The binder, a nanobody, covers a surface of Immunity protein 27, from a bacterial polymorphic toxin system, that is built mostly from loops. These mix glycines with aromatic and acidic residues, and a few strand residues complete the site. Nothing here is measured in a laboratory: every structure and outcome is a computed prediction.

Target sequence: MNSNMIDHSEVEIAGRWIEADGKIRPDEACHRIEQLTEKHLTQIVNSPIGGDWEILYRDPSDGRYWEKTYPQGEMQGGGPPCLRAIDIAEARSKYDVAGS

Starting binder sequence: EVQLQASGGGLVQAGGSLRLSCAASGSTISKYGMAWYRQSPGKERELVAKSAGRFIDYADSVKGRFTISNDAAKNTVDLQMNSLKPEDTAVYYCNAWRPGRPSDLNSDNNVWGQGTQVTVSS

Predicted structure:
């Protein structure tokens, strides 16, 4: 499976931090999120409120919108990232994306 | 890489106010989580306030009295300290980190400014 692609049935990729050898490390989903946002998804805009902590992307292969957030942002280090598919109504509301 | 410089400390009477400011250079604060920590003699450094995107959090002992805020135009993170008490006496440190990277207070992911002394007299 190409880790730089998202299956049409996927709606969320949630990273986790795991303990290994006495250290906290990102899991495979964290790495996949970083690869997708760097190499596949098109960055559209940052949230007016969340800035660089909430970023809207579009998947050029199927047109779906995805947001990268940090749901456990209260953790030291900001917690692991999450990439979640959102519909156009949420994208317009949260990210101030023009609807035309 | 980002560098931090804290300022605004001093001596103040109980009930008074101070505003601490942490100036960032070398990068923009919007890329970072920002926090204020404090340390009293003989104690471990403790979180006072943190701003990480939408997440703003305060230590229970300062809720309602302290406010953290970011100023993108000045590239600073500030701590407004009202209703100060003698137990707020400490060296205050500002701290920045990139999100999504596991860390603890001593890890390479954390950038620390020099401390600024706050002394609250009774």
């Amino acid at each position: 499976m190409n880790s730089n692609m998202i299956d049409h049935s996927e709606v969320e990729i949630a990273g986790r931090w795991i303990e290994a050898d006495g250290k906290i490390r990102p899991d495979e989903a964290c790495h996949r999120i970083e690869q997708l946002t760097e190499k596949h998804l098109t960055q559209i805009v940052n949230s007016p409120i969340g800035g660089d902590w909430e970023i809207l992307y579009r998947d050029p292969s199927d047109g779906r919108y995805w947001e990268k957030t940090y749901p456990q942002g209260e953790m030291q280090g900001g917690g692991p990232p999450c990439l979640r598919a959102i519909d156009i109504a949420e994208a317009r509301s949260k990210y101030d994306v023009a609807g035309s | 890489e980002v560098q931090l410089q804290a300022s605004g400390g001093g001596l103040v009477q109980a009930g008074g106010s101070l505003r601490l400011s942490c100036a960032a250079s070398g990068s923009t604060i919007s890329k970072y989580g920002m926090a204020w920590y404090r340390q009293s003699p003989g104690k471990e450094r403790e979180l006072v306030a943190k701003s990480a995107g939408r997440f703003i959090d305060y230590a229970d002992s300062v809720k309602g009295r302290f406010t953290i805020s970011n100023d993108a135009a000045k590239n600073t993170v500030d701590l407004q300290m009202n209703s100060l008490k003698p137990e707020d006496t400490a060296v205050y440190y500002c701290n920045a980190w990139r999100p999504g990277r596991p860390s603890d207070l001593n890890s390479d992911n954390n950038v620390w400014g020099q401390g600024t002394q706050v002394t609250v007299s009774s």

Numbering runs sequentially along each chain and follows no antibody scheme. Initially, the binder's CDR1 loop meets target D52, CDR2 meets target I49, W53, E54, G73 and E74, and CDR3 extends from target W53, Y70 and G77 to the strands. Each candidate introduces one or more replacements into the best binder so far, called the incumbent.

## Candidate 1: F55R

F55R in CDR2 leaves predicted binding about the same. The phenylalanine rests against target G73. Arginine keeps that contact, adds a salt bridge to target E74 and hydrogen bonds to the backbone of target P71. These additions bring no evident benefit, and the starting design remains the incumbent.

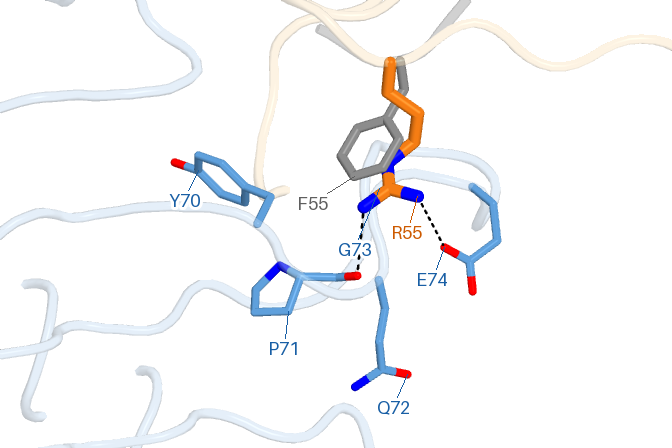
F55R beside target P71, G73 and E74, with the old side chain gray, the new one orange and target residues blue. In every panel, a dashed line is a polar contact in that particular model; the text goes by what most predictions agree on, which may be fewer bonds.

## Candidate 2: P102A

P102A in CDR3 makes little difference to the modelled interaction and is not kept. Proline covers target W17, I24, R25 and P26, whereas alanine reaches only W17 and I24. New contacts may compensate: binder L105 meets target W17, and binder N106 hydrogen bonds to the backbone of target I24.

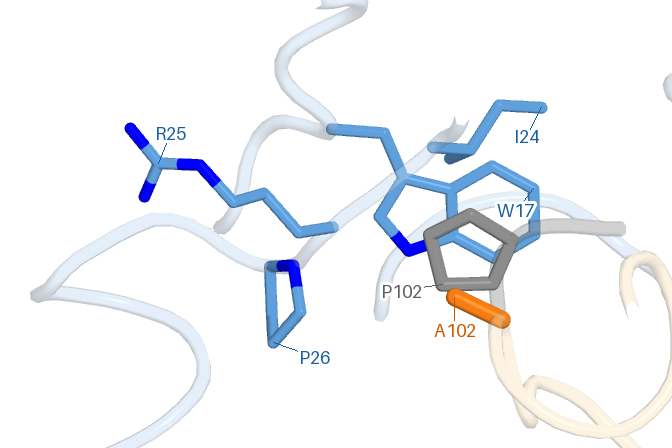
P102A with target W17, I24, R25 and P26.

## Candidate 3: D57Y and L105I

Together, D57Y in CDR2 and L105I in CDR3 give a predicted gain, and this candidate becomes the incumbent. Neither new residue contacts the target consistently; previously, only L105 grazed target Q76. Elsewhere, binder K50 gains a hydrogen bond to the backbone of target M75, while binder G100 loses its backbone bond to target G77. The effect may be indirect and cannot be assigned to either replacement alone.

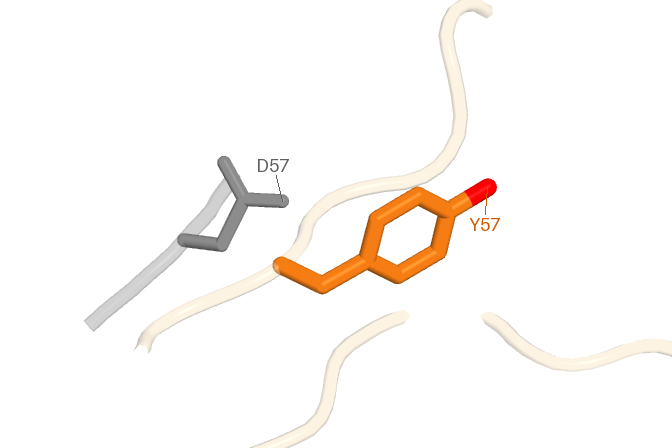
D57Y, with no target residue near enough to draw.

## Candidate 4: S103A

With S103A in CDR3, the modelled interaction gets weaker. Serine lightly touches target Q76 and G77, while alanine settles against Q76. Although some contacts form elsewhere, binder K50 and W97 lose their hydrogen bonds to the backbone of target M75 and G77, respectively. The serine hydroxyl may help position CDR3.

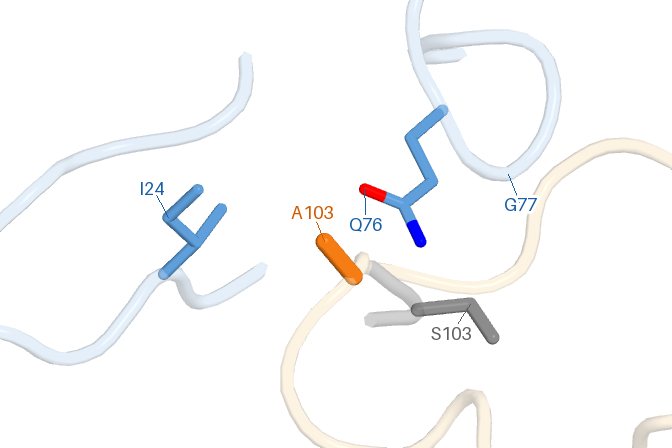
S103A near target I24, Q76 and G77.

## Candidate 5: P102A

P102A, now made alongside the retained Y57 and I105, is a predicted loss. Proline lies across the target's strand residues, but the alanine variant cannot be placed reliably. The same replacement is neutral in the starting design, so tolerance appears to depend on the surrounding sequence.

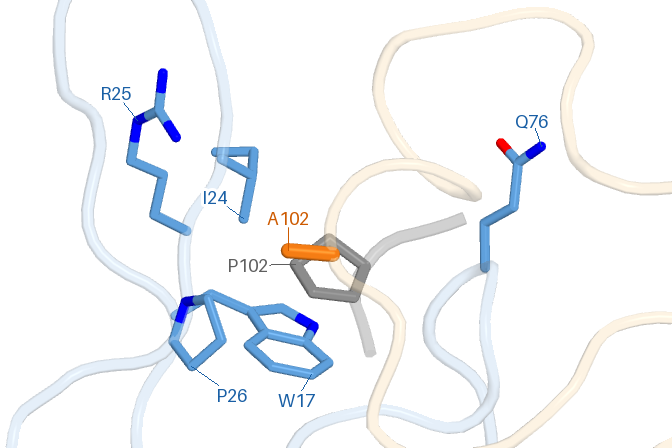
P102A with target W17, I24, R25, P26 and Q76.

## Candidate 6: I56T

Predicted binding holds steady with I56T in CDR2, and the incumbent stays. Neither isoleucine nor the more polar threonine has a lasting target contact, which probably explains the indifference.

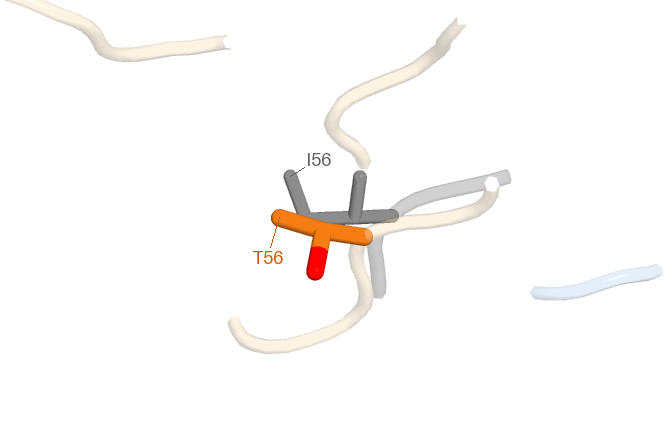
I56T, with no target residue within drawing range.

## Candidate 7: F55L and P102G

The candidate combining F55L and P102G is expected to be a weaker binder. Of the phenylalanine's contacts with target G73 and E74, leucine keeps only G73. Glycine gives up the proline's strand contacts apart from a faint touch on target P26, and the binder shifts position. Lost packing and a more flexible CDR3 are plausible causes, but the replacements are not tested separately.

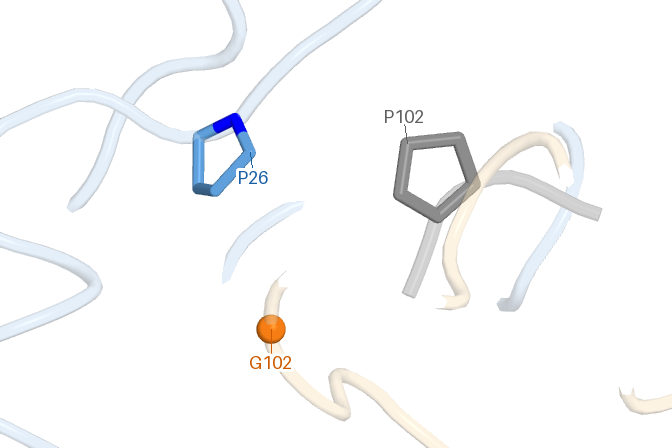
P102G near target P26, with the old binder superimposed on the new pose.

## Candidate 8: G33V

G33V in CDR1 produces a predicted loss. Glycine just reaches target W53, and the valine variant has no dependable placement. A branched side chain may not fit so near the tryptophan.

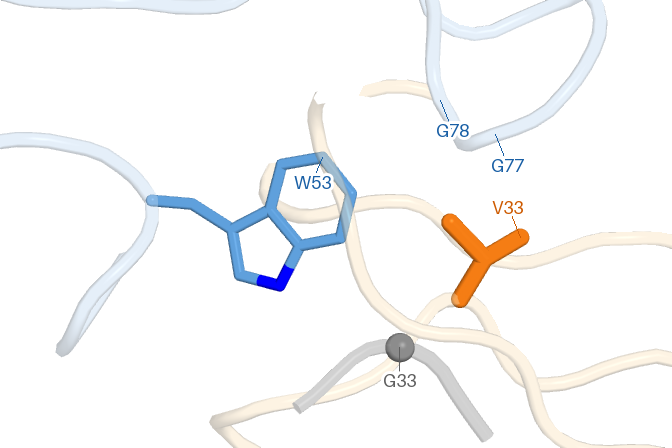
G33V facing target W53, G77 and G78.

## Candidate 9: K50E

The charge reversal K50E in CDR2 weakens the modelled interaction. Lysine donates a hydrogen bond to the backbone of target M75. Glutamate cannot do this and only brushes target E74, whose negative charge may repel it. Binder W97 also loses its hydrogen bond to target G77, although binder G100 regains one.

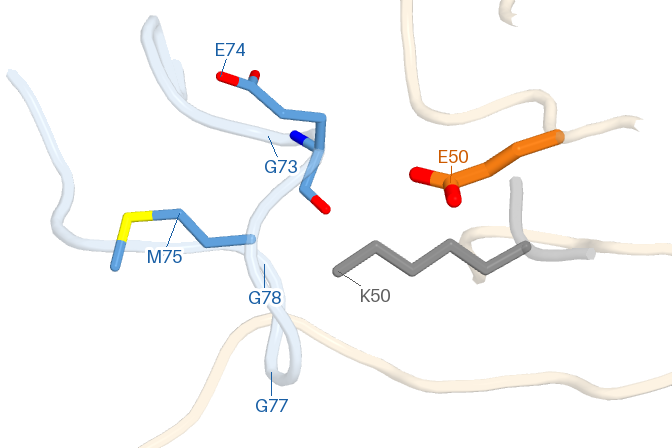
K50E beside target G73, E74, M75, G77 and G78.

## Candidate 10: Y32D and P99V

Y32D in CDR1 with P99V in CDR3 causes a large predicted loss. In the incumbent, the backbone of binder Y32 hydrogen bonds to target W53, and binder P99 sits against target W53 and Y70. The variant yields no trustworthy complex. Either replacement could disturb the fit around the tryptophan.

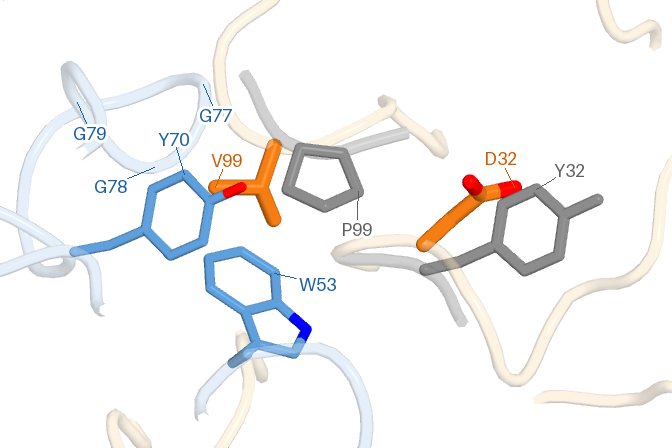
P99V and Y32D with target W53, Y70 and G77 to G79.

## Candidate 11: G33I

The G33I candidate is expected to be a much weaker binder. Where glycine skims target W53, isoleucine leaves the binding arrangement unresolved. It is larger than valine and fares worse, which supports the inference that space here is tight.

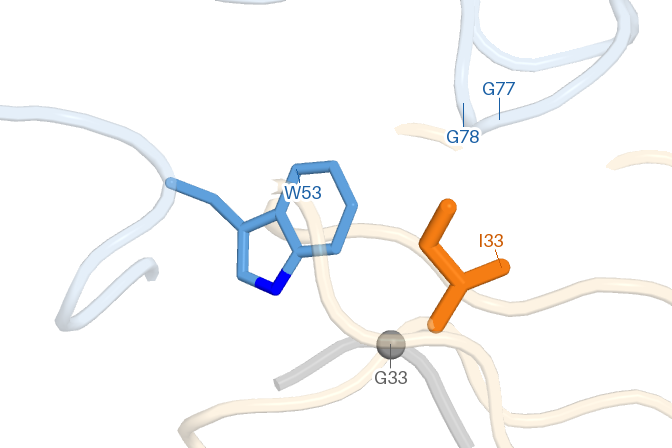
G33I facing target W53, G77 and G78.

## Candidate 12: Y32I and R54V

Y32I with R54V brings neither a predicted gain nor a loss, and the pair is not kept. Binder position 32 goes from a backbone hydrogen bond with target W53 to a marginal contact. In CDR2, valine gives up the arginine's packing with target I49 and its salt bridge to target E54. It also removes a positive charge near target K94, which may offset those losses.

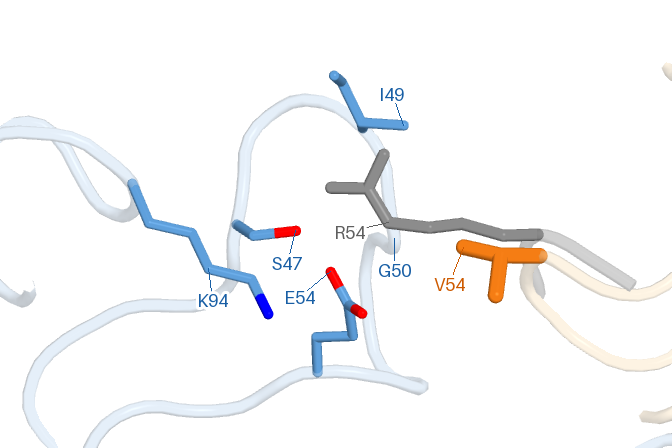
R54V among target I49, G50, E54 and K94.

## Candidate 13: D104E

The modelled interaction gets weaker with D104E in CDR3. Aspartate grazes target Q76, while the longer glutamate finds no stable partner. Binder K50 and W97 lose their hydrogen bonds to target M75 and G77, and binder F55 leaves target G73. Since charge is conserved, side-chain length may matter to the loop's shape.

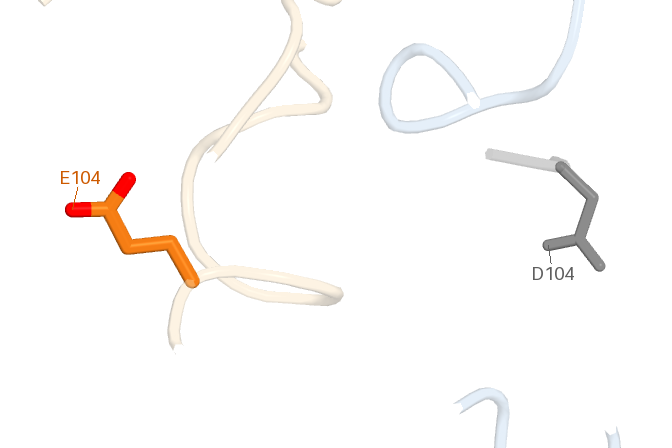
D104E, with the old binder superimposed on the new pose and no target residue near enough to draw.

## Candidate 14: P102M

A large predicted loss follows P102M. The compact proline fits against target W17 and I24 to P26, whereas the methionine variant cannot be positioned with confidence. Hydrophobicity alone seems insufficient, and the proline's shape or backbone restraint may be what counts.

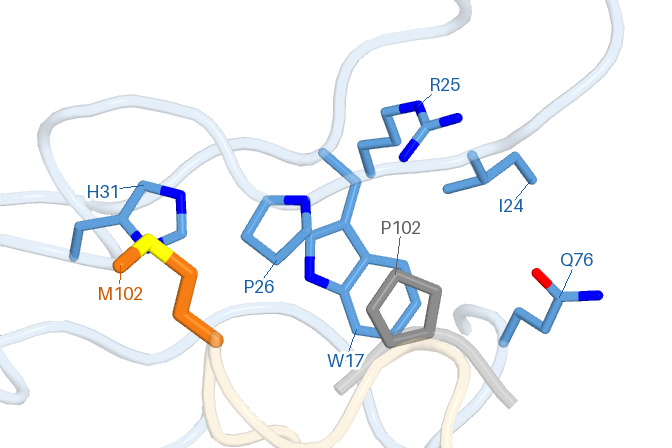
P102M superimposed on the earlier pose, near target W17, I24 to P26, H31 and Q76.

## Candidate 15: R54N

R54N leaves the modelled interaction essentially unchanged and is not adopted. Asparagine makes only glancing contact with target E54, without the salt bridge or the packing against target I49. As in candidate 12, arginine seems to offer little net benefit, perhaps because target K94 is close.

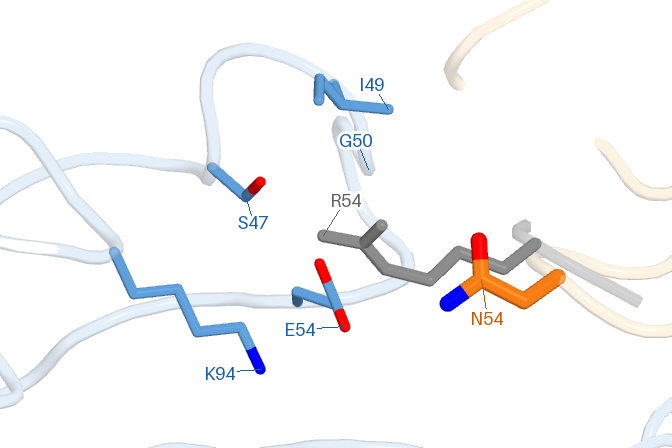
R54N among target I49, G50, E54 and K94.

## Candidate 16: G33S

G33S is expected to give a weaker binder. Glycine lies at the edge of target W53, and with serine no reliable arrangement emerges. Even a small polar side chain is disfavored, suggesting either very little room or a backbone conformation that suits glycine.

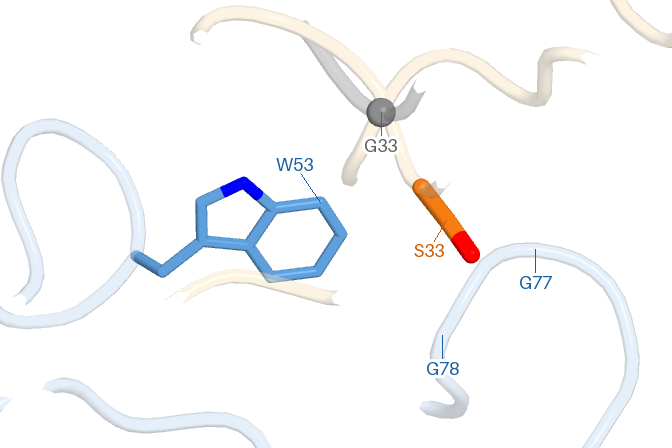
G33S facing target W53, G77 and G78.

## Candidate 17: A52L

With A52L in CDR2, the modelled interaction gets much stronger, making this candidate the incumbent. Alanine contacts only target W53, while leucine also reaches target G73 and G78. Glycines leave their backbone accessible, so the larger nonpolar side chain probably fills a hollow beside the tryptophan. Nearby, binder S30 gains a backbone hydrogen bond with target D52, binder K31 leans on that same aspartate, and binder W97 meets target W53.

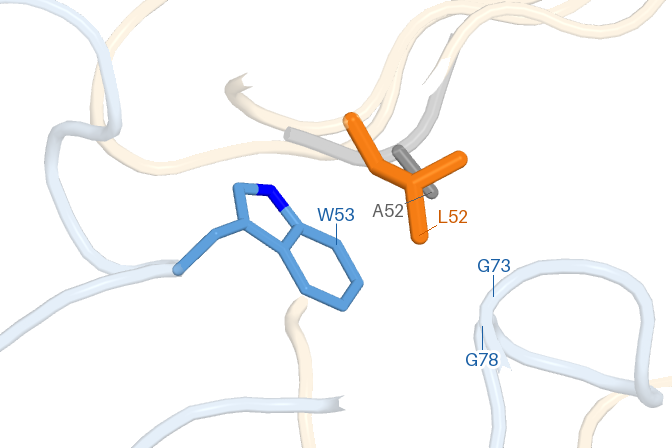
A52L with target W53, G73 and G78.

## Candidate 18: D104S

D104S results in a predicted loss, so the incumbent stands. Serine loses the aspartate's faint contact with target Q76, which hardly explains the outcome. Because glutamate is also disfavored, both the length and charge of aspartate may help organize CDR3.

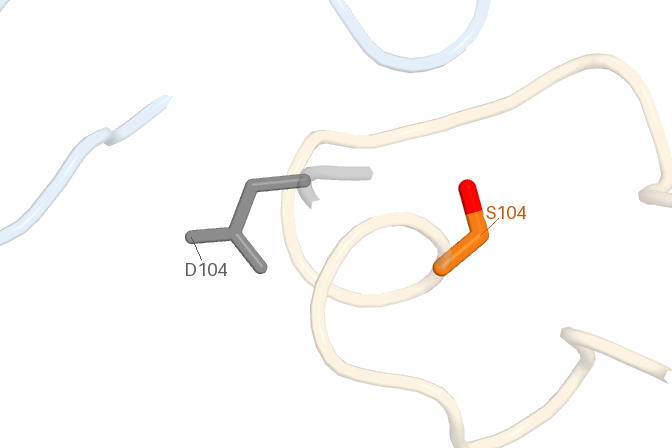
D104S, with the old binder superimposed on the new pose and no target residue within drawing range.

## The final design

Candidate 17 is the best design overall. It carries A52L, D57Y and L105I and is expected to be a much stronger binder than the starting nanobody.

Final binder sequence: EVQLQASGGGLVQAGGSLRLSCAASGSTISKYGMAWYRQSPGKERELVAKSLGRFIYYADSVKGRFTISNDAAKNTVDLQMNSLKPEDTAVYYCNAWRPGRPSDINSDNNVWGQGTQVTVSS

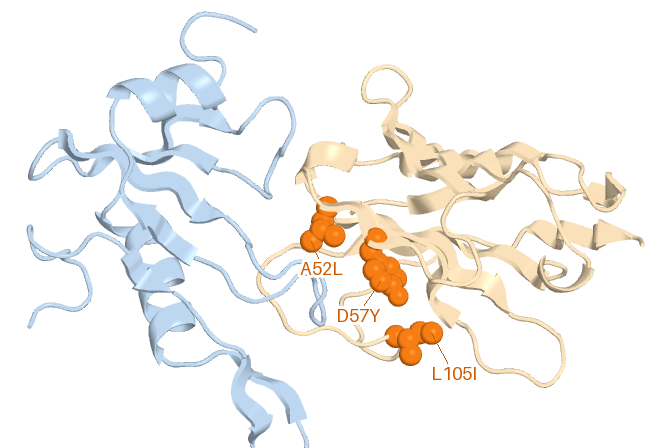
The final complex, with the target pale blue, the binder pale orange and the side chains changed from the start as orange spheres.

## What the predictions favor

The confidently modelled final interface centers on target W53 and the glycine-rich loop from G73 to G78. The predictions favor nonpolar packing here, most clearly from leucine at binder position 52, accompanied by binder W97 and P99. The loop's exposed backbone takes hydrogen bonds from binder K50, W97 and S103, while binder S30, K31 and R98 engage target D52, the last through a salt bridge. Against the target's strands, no tested residue improves on binder P102.

The predictions also favor keeping binder G33, S103 and D104, along with the Y57 and I105 pair. Binder positions 54 and 56 tolerate the replacements tried, and an added salt bridge at 55 brings no gain. The changes to avoid are adding a side chain at 33, placing an acid at 50, combining Y32D with P99V, and replacing the proline at 102, especially with a long side chain such as methionine.